Mutating a nanobody against carbon monoxide dehydrogenase

The target is carbon monoxide dehydrogenase from unclassified Acidobacteriota, possibly a single domain of it: MNLSGTYQLKIPRQQVWEALNDPEVLRQCTPGCKEMRPTGDDSYDVLMEVGVGSVKGRYTGKIQISDRVPGEQYKLAVTGKGSAGFVNAEGLIQLIEEGDETRIEYSGQAHVGGPVAGVGQRIMEGAAKFIVGQFFKGVEAAVLQAPEDSESGLA

The starting nanobody, numbered sequentially along its chain, is: QVQLQESGGGLVQAGGSLRLSCAASGGTSGIFLMAWFRQAPGKAREFAAGILVIDDITDYEDSVKGRFTISRDNAKNTMYLQMNSLKPEDTAVYYCAAQRYYRDVASNGPGFDEYWGKGTQVTVSS

Folding the sequences together gives this model.
């Protein structure tokens, strides 16, 4: 499955970069993610909990970030595995500065197996694009709503 | 919680038609995907047709393309499956399924829920 698109964030590029490299922001914005534990400078183990009908499932996975160009781009590799299936994805994430805003361009491939892969290709691609959009919308909201705890009362 | 209720199943002769309905109720905000799955005797549950709520993109299993049409009535939170030119091999229990995206800013962050109906029997006699 090829997955590509763009998303516009009303946030300066440096702030988007910092948010996308913050494991707590990633954990908060990734649906179903319960834990995101660093296993190196550029890698994480993840624990996901996903409800399926009357049964919740636990999934474990790994996230690997590579080929960073600070503030501009990085490569992402994700693997996940559980009783209901698997996912393997890789892609390039690019941040393009547009005044005080940031345009995200992403491109990559994903392979999904198990019961969830039973839906058709068009539906799978559409659902994946929706989920990616919700992730970036969550990142934007988290940055815009976050209090500046490191500031000494000066805005 | 989302609740899904199928209706419209029954017995029909080959070549006939049926229209299935799936009414969604409860916390339906955030449903982004609805689908019909079917389970024939002795077989695994398989995808038949699906629809994305946002843009009404549809997809179908190859054996039902051209005979089945999925549609939605957004005002009623109801999905339909129009089944024409039915064949004995279409005999199955048909299940409605929905996926909902949610964002819970109070406690646990965003997530997905998946919901299934109890199913409705479709029997196609020769």
């Amino acid at each position: 499955m090829n997955l590509s698109g763009t998303y516009q964030l009303k946030i300066p590029r440096q702030q988007v970069w910092e948010a996308l490299n913050d494991p707590e922001v990633l954990r908060q914005c990734t649906p179903g993610c319960k834990e995101m534990r660093p296993t190196g400078d550029d890698s994480y183990d993840v624990l996901m909990e996903v409800g399926v009908g009357s049964v919740k499932g636990r999934y474990t996975g790994k996230i690997q970030i590579s080929d960073r160009v600070p503030g501009e781009q990085y490569k992402l590799a994700v693997t996940g595995k559980g009783s209901a299936g698997f996912v393997n994805a890789e892609g390039l994430i690019q941040l393009i500065e547009e005044g005080d805003e940031t345009r995200i361009e992403y491109s990559g491939q994903a392979h999904v197996g198990g019961p969830v892969a039973g839906v058709g290709q068009r539906i799978m691609e559409g659902a994946a694009k929706f989920i990616v959009g919700q992730f970036f919308k969550g990142v934007e909201a988290a940055v815009l709503q976050a209090p500046e705890d490191s500031e000494s009362g000066l805005a | 919680q989302v609740q899904l209720q199928e209706s419209g199943g029954g017995l029909v002769q080959a070549g006939g038609s049926l229209r299935l309905s799936c009414a969604a109720s409860g916390g339906t905000s955030g449903i982004f995907l609805m689908a019909w799955f079917r389970q024939a005797p002795g077989k695994a549950r398989e995808f038949a047709a699906g629809i994305l709520v946002i843009d009404d993109i549809t997809d179908y299993e190859d054996s039902v393309k051209g005979r089945f049409t999925i549609s939605r009535d957004n005002a009623k939170n109801t999905m339909y499956l129009q089944m024409n030119s039915l064949k004995p091999e279409d005999t199955a229990v048909y299940y409605c399924a929905a996926q909902r995206y949610y964002r819970d800013v109070a406690s646990n962050g965003p997530g997905f829920d998946e919901y299934w109906g109890k199913g409705t029997q479709v029997t196609v006699s020769s």

Every structure and outcome here is a computed prediction, with nothing measured in a laboratory.

1. Consider I54W, N108Y and F112H together. In the binder, I54 rests on target F130, N108 grazes target K34, and F112 lies against target P31 and I131. Does this mutant raise, lower or preserve binding? Prediction: It lowers it sharply. No reliable placement on the target emerges. Putting a polar histidine against nonpolar residues could be costly, but so could either bulky addition.

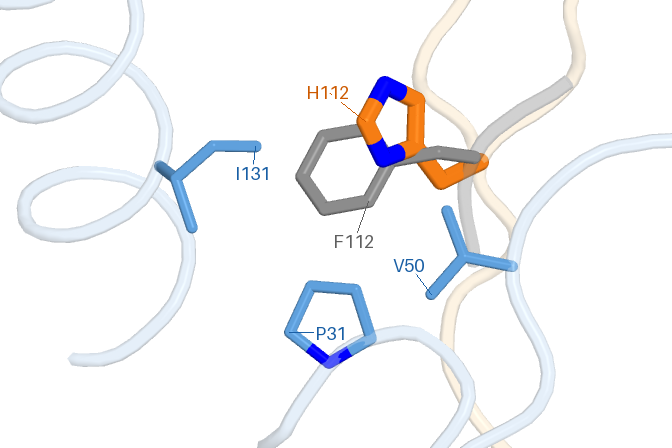
F112H is shown near target P31, V50 and I131, with the old side chain gray, the new one orange and the target's residues blue. Here and below, any dashes link polar atoms that lie close in one sampled model; the description keeps to bonds found in a majority of the models.

2. In the binder's CDR2, G50 brushes target I123, L52 sits against target I123, G126 and A127, and D59 contacts target G120, R122 and I123 while hydrogen-bonding to the Q121 and R122 backbone. What do G50P, L52Y and D59S together mean for binding? Prediction: Greatly reduced binding. The complex is too uncertain to describe. Proline may strain the backbone, tyrosine may crowd the target helix, and serine may be too short.

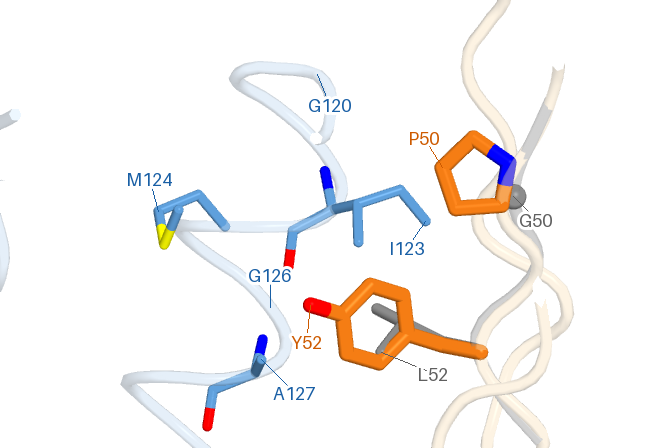
L52Y and G50P are overlaid on the earlier pose, near target G120, I123, M124, G126 and A127.

3. Binder V53, also in CDR2, has no consistent contact with the target. Would you estimate that V53L improves, impairs or maintains binding? Prediction: It likely maintains it, so the starting design remains the running best. Leucine finds no partner either, which probably explains the indifference, although binder F47 gains contact with target G120 and binder P110 with target T30.

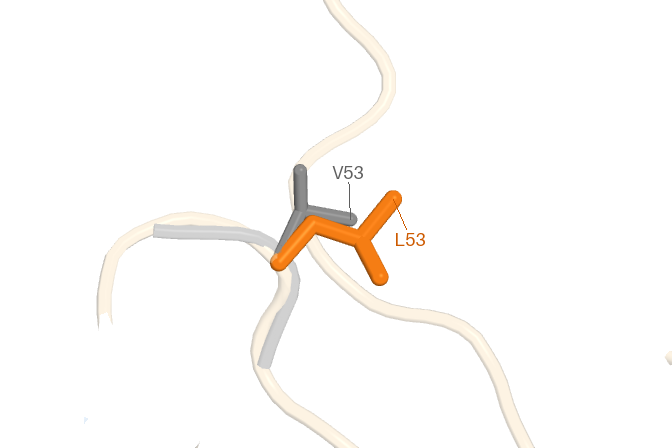
V53L is shown, with no target residue close enough to draw.

4. In the binder's CDR3, Y101 lies against target P31, F130 and Q134, F112 against target P31 and I131, and E114 skims target G51, V52 and G53. Would a mutant with Y101F, F112L and E114L be preferred over the running best? Prediction: Yes, it binds better and becomes the running best. F101 and L112 keep their predecessors' partners, L112 adds a backbone-to-backbone hydrogen bond with target G51, and L114 lightly touches target G51, V52 and V55. Binder F32 also reaches target I131. Shedding a hydroxyl and a charge may suit this largely nonpolar surface, though no single mutation can take the credit.

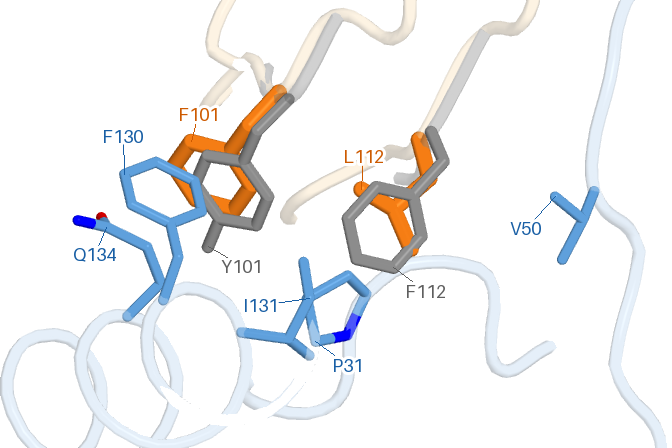
F112L and Y101F are shown with target P31, V50, F130, I131 and Q134.

5. Binder L52 now rests against target I123 and G126. Could you say whether L52N tends to improve or spoil binding? Prediction: It tends to spoil it. Asparagine only grazes target I123, G126 and A127, and binder T58 loses its backbone hydrogen bond to target R122. This stretch of helix offers no polar side chains for an amide to pair with, so leucine is probably the better fit.

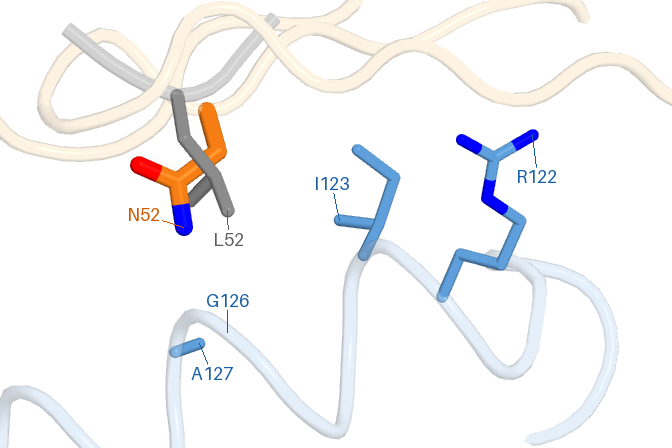
L52N is shown beside target R122, I123, G126 and A127.

6. Binder T58, in CDR2, hydrogen-bonds to target R122 through its backbone. How would you rate T58F as a modification? Prediction: Neutral for binding, most likely, and it is not kept. F58 has no lasting target contact, while binder L52 gains target A127 and binder P110 loses target Q28. The hydrogen bond at 58 appears dispensable.

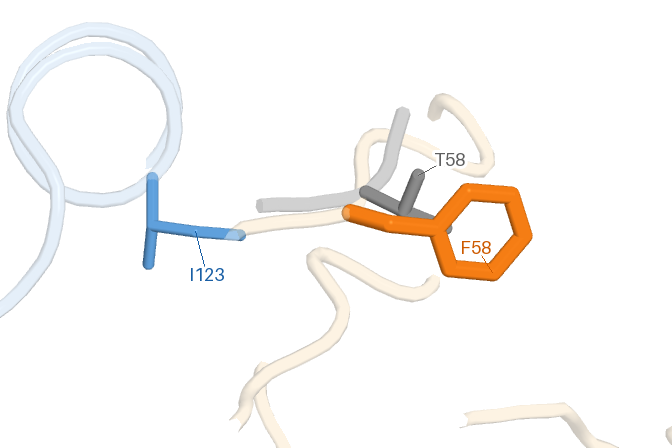
T58F is shown with target I123.

7. Consider G50W, I54Y and P110F. Binder G50 brushes target I123, and I54 now lacks a regular partner. P110, in CDR3, nestles against target Q28, C29 and P31, sharing a backbone hydrogen bond with target G32. Do these mutations raise, lower or preserve binding? Prediction: They lower it. The binder shifts position. W50 meets target G126 and hydrogen-bonds to the R122 backbone, Y54 stays unengaged, and F110 lies on target P31, G32 and V50, pairing its backbone with target E49 and G51. Among other changes, binder F32, F47 and I57 lose target I131, V119 and R122, respectively. The large rings may make their new contacts by displacing a better arrangement.

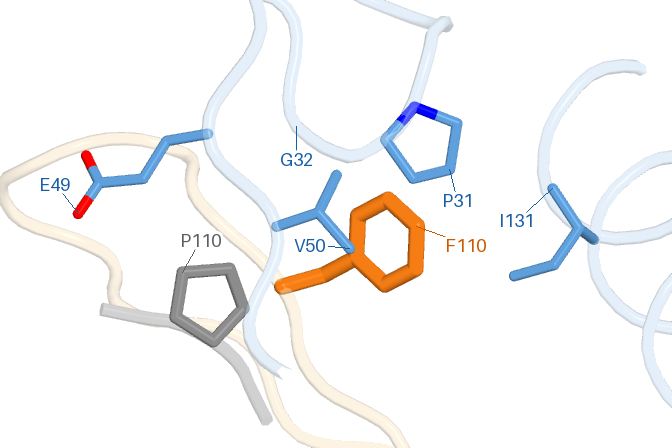
P110F is shown near target P31, G32, E49, V50 and I131, with the old binder overlaid on the new pose.

8. Binder D59 sits against target G120, R122 and I123, hydrogen-bonding to the backbone of Q121 and R122. What is the consequence of D59S alone? Prediction: Reduced binding. Serine retains only the I123 contact, and binder I57 loses target R122. New contacts from binder D113 and L114 to target G51 do not compensate. Aspartate probably accepts hydrogen bonds from exposed backbone NH groups where the target helix begins, a job for which serine is shorter and uncharged.

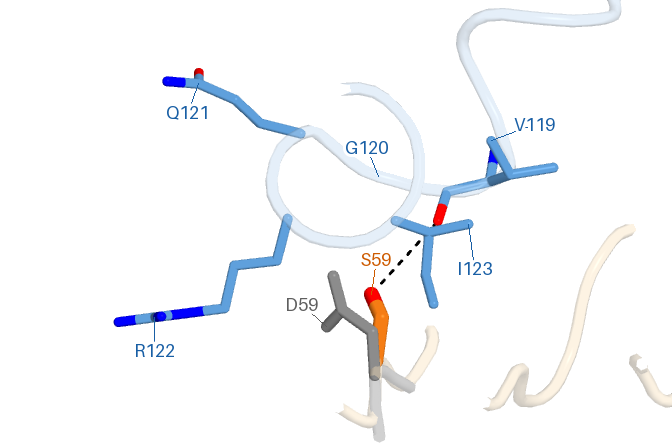
D59S is shown beside target V119, G120, Q121, R122 and I123.

9. Binder R103, in CDR3, hydrogen-bonds to both the backbone and the side chain of target Q134. Is R103K likely to improve, impair or maintain binding? Prediction: It likely impairs it. Lysine holds no persistent target contact, and a new salt bridge from binder D104 to target K34 does not make up the difference. Since the positive charge is preserved, arginine's reach and branched hydrogen-bonding group seem to be what matter.

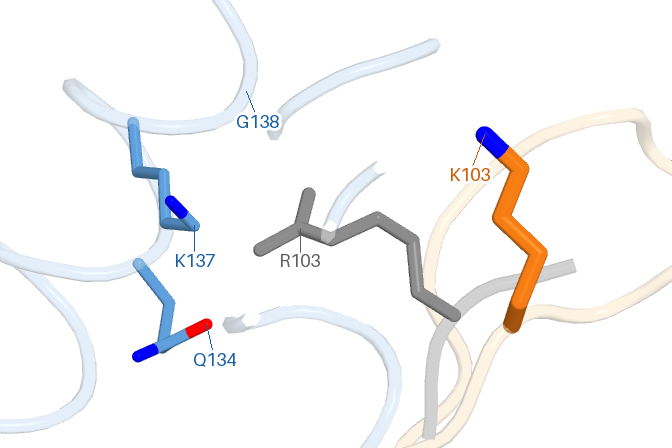
R103K is shown near target Q134, K137 and G138.

10. Binder L52 contacts target I123 and G126, D59 bonds to the backbone of target Q121 and R122, and L114 skims target G51, V52 and V55. Would a mutant with L52Q, D59H and L114W be preferred? Prediction: No, the running best binds far better. The mutant has no dependable docking position. Leucine 52 and aspartate 59 were each costly to replace alone, so losing both is a plausible cause, while tryptophan's share is unknown.

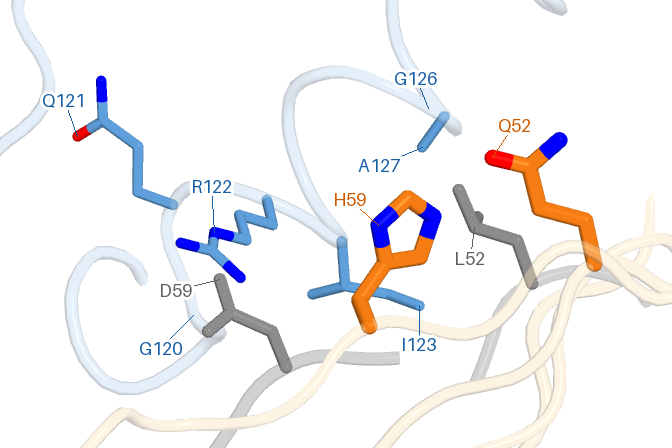
D59H and L52Q are shown with target G120, Q121, R122, I123, G126 and A127.

11. Binder F32, in CDR1, lies against target A127, F130 and I131, while G50 grazes target I123 and D59 holds the backbone of target Q121 and R122. Do F32W, G50Y and D59T together tend to improve or spoil binding? Prediction: They tend to spoil it severely. How the mutant would sit on the target is unresolved. Threonine removes the carboxylate at 59, and the larger rings may add crowding, but these effects cannot be separated.

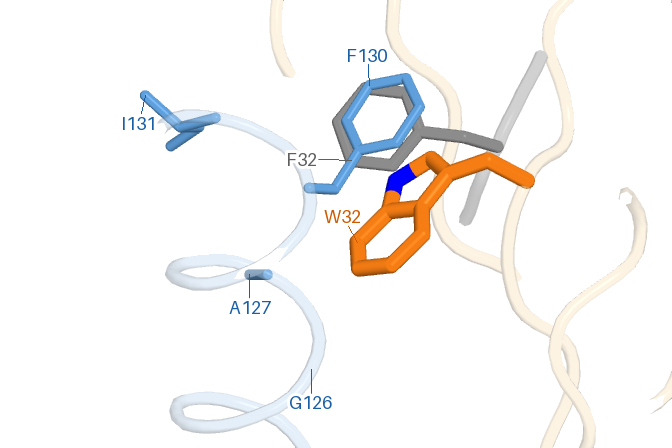
F32W is shown near target G126, A127, F130 and I131.

12. Take binder F32 by itself, with its ring against target A127, F130 and I131. How would you rate F32V? Prediction: Very harmful to binding, most likely. Valine touches only F130. Both side chains are hydrophobic, so the likely problem is size and shape: valine cannot span the patch that phenylalanine covers.

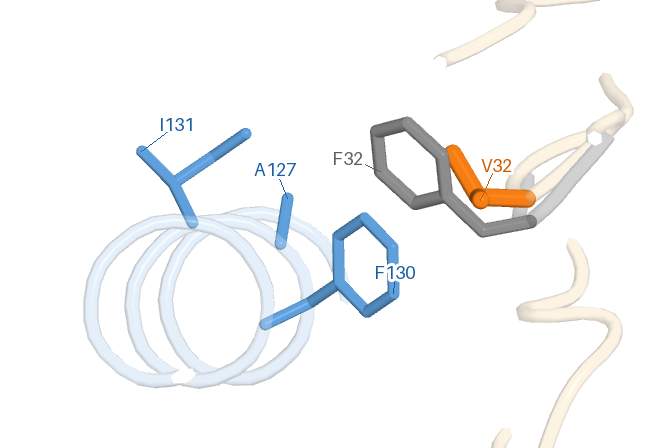
F32V is shown with target A127, F130 and I131.

13. Consider T58Y, at the binder position whose backbone hydrogen-bonds to target R122. Does it raise, lower or preserve binding? Prediction: It preserves it, and the running best stays. Tyrosine keeps the backbone bond, and binder L52 picks up target A127. With threonine, phenylalanine and tyrosine faring alike, this side chain probably contributes little.

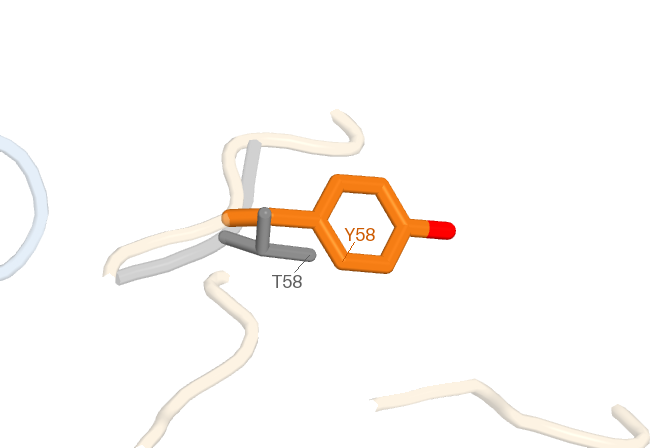
T58Y is shown, with no target residue within drawing range.

14. Binder D113, in CDR3, leans on target V52. What does D113E mean for binding? Prediction: Essentially unaltered binding, so aspartate stays. Glutamate touches the same valine, while binder F32 loses contact with target I131. A longer acidic side chain presumably offers a nonpolar neighbour nothing new.

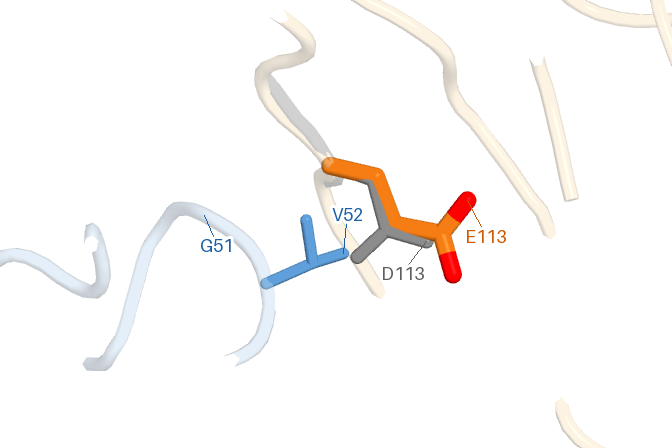
D113E is shown beside target G51 and V52.

15. Binder G109, in CDR3, makes only glancing contact with target Q28. Would you expect G109K to improve, impair or maintain binding? Prediction: It likely improves it, and this mutant becomes the running best. Lysine settles against target Q28, and the backbone of binder S107 gains a hydrogen bond to that residue. These gains apparently outweigh placing a positive charge near target R27.

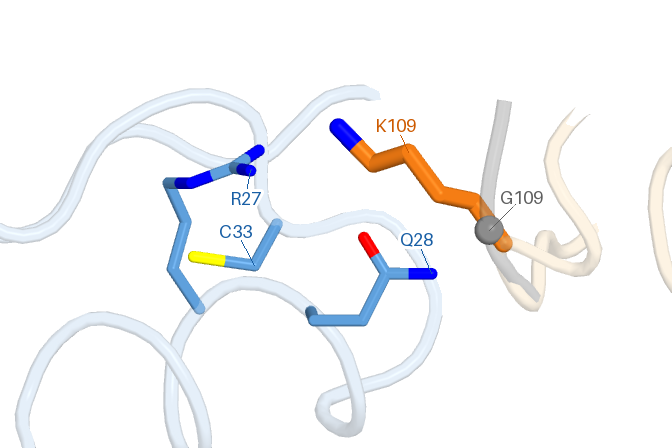
G109K is shown with target R27, Q28 and C33.

16. Binder L52 now contacts target G126, and K109 rests on target Q28 near R27. L112 lies against target P31 and V50 with a backbone bond to G51, and L114 brushes target G51 and V52. Would a mutant with L52N, K109R, L112I and L114F be preferred? Prediction: No, the running best binds far better. N52 only skims the target helix. R109 hydrogen-bonds to the backbone of target C33 but lies near both R27 and K34. I112 keeps leucine's contacts and adds target I131, while F114 grazes target G51 and V55. Binder R103 loses its bond to the target Q134 backbone, and binder S107 its bond to target Q28. L52N was already unfavorable alone, and charge repulsion may compound it.

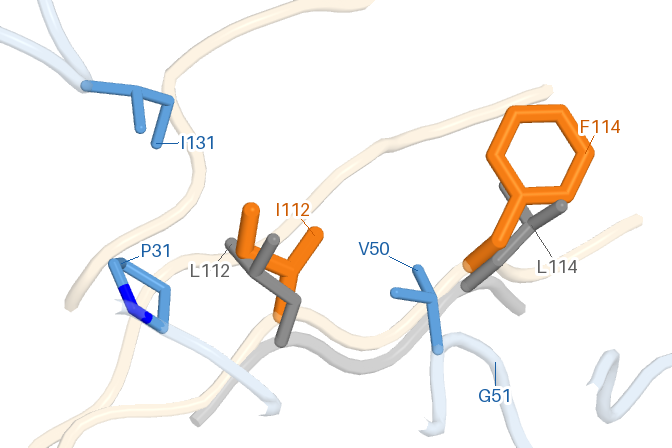
L112I and L114F are shown near target P31, V50, G51 and I131.

17. Binder I54 has no regular partner, while Q99, N108 and D113 in CDR3 lightly touch target V50, Q28 and G51, respectively. Do I54D, Q99L, N108G and D113N together tend to improve or spoil binding? Prediction: They tend to improve it, and all are carried into the new running best. N113 sits more firmly against target G51, while D54, L99 and G108 make no sustained target contact. The contacts explain little here; a change in the shape of CDR3 is one possibility.

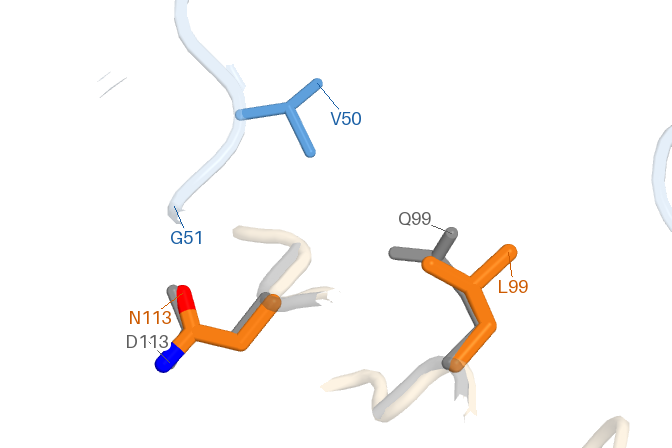
D113N and Q99L are shown with target V50 and G51.

18. Binder L114 now forms backbone-to-backbone hydrogen bonds with target G51 and G53. How would you rate L114D? Prediction: Harmful to binding, most likely, so leucine stays. Aspartate loses these bonds and merely brushes target G51. A charge may be unwelcome beside this nonpolar strand, pulling the binder's backbone out of place. That would also fit the earlier gain when E114L was among the mutations.

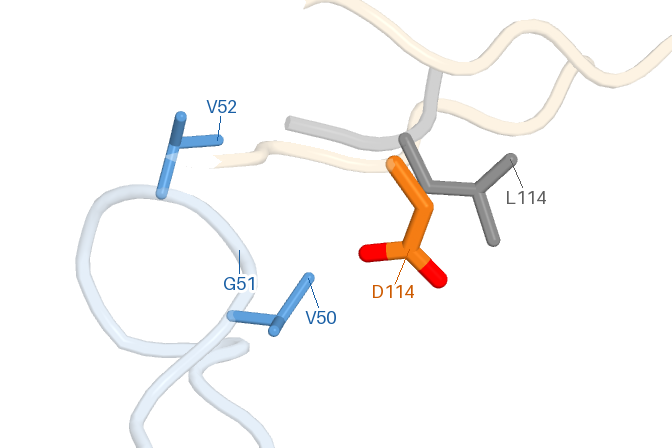
L114D is shown beside target V50, G51 and V52.

The best design overall is mutant 17, which carries I54D, Q99L, Y101F, N108G, G109K, F112L, D113N and E114L. It has a confidently modelled interface and is predicted to bind far better than the start: QVQLQESGGGLVQAGGSLRLSCAASGGTSGIFLMAWFRQAPGKAREFAAGILVDDDITDYEDSVKGRFTISRDNAKNTMYLQMNSLKPEDTAVYYCAALRFYRDVASGKPGLNLYWGKGTQVTVSS

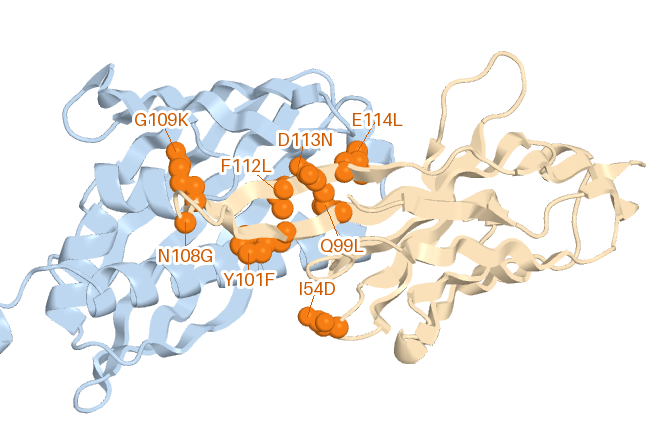
The final complex is shown with the target pale blue, the binder pale orange and the side chains that differ from the start as orange spheres.

What does this target want from a binder? Along the target helix from Q121 to Q134, the predictions favor nonpolar cover with a polar anchor at each end. Binder F32 spans target A127, F130 and I131, and L52 rests on target G126, supported by binder L33 on target I123 and F101 on target P31, F130 and Q134. The anchors are binder D59, bonding to the backbone of target Q121 and R122, and binder R103, bonding to that of target Q134.

In the rest of CDR3, the predictions favor lysine over glycine at 109 and retain P110 against target C29 and P31. They also favor a backbone that pairs with target G51 and G53, as it does with leucines at binder 112 and 114. Binder positions 53 and 58 tolerate the larger side chains tried, without predicted benefit.

The predictions argue against a small side chain at binder 32, a polar one at 52, an acid at 114, and replacing D59 or R103, even with lysine for arginine. Every mutant that changed binder G50 also fared worse, though always with other mutations present, so keeping that glycine is the cautious choice.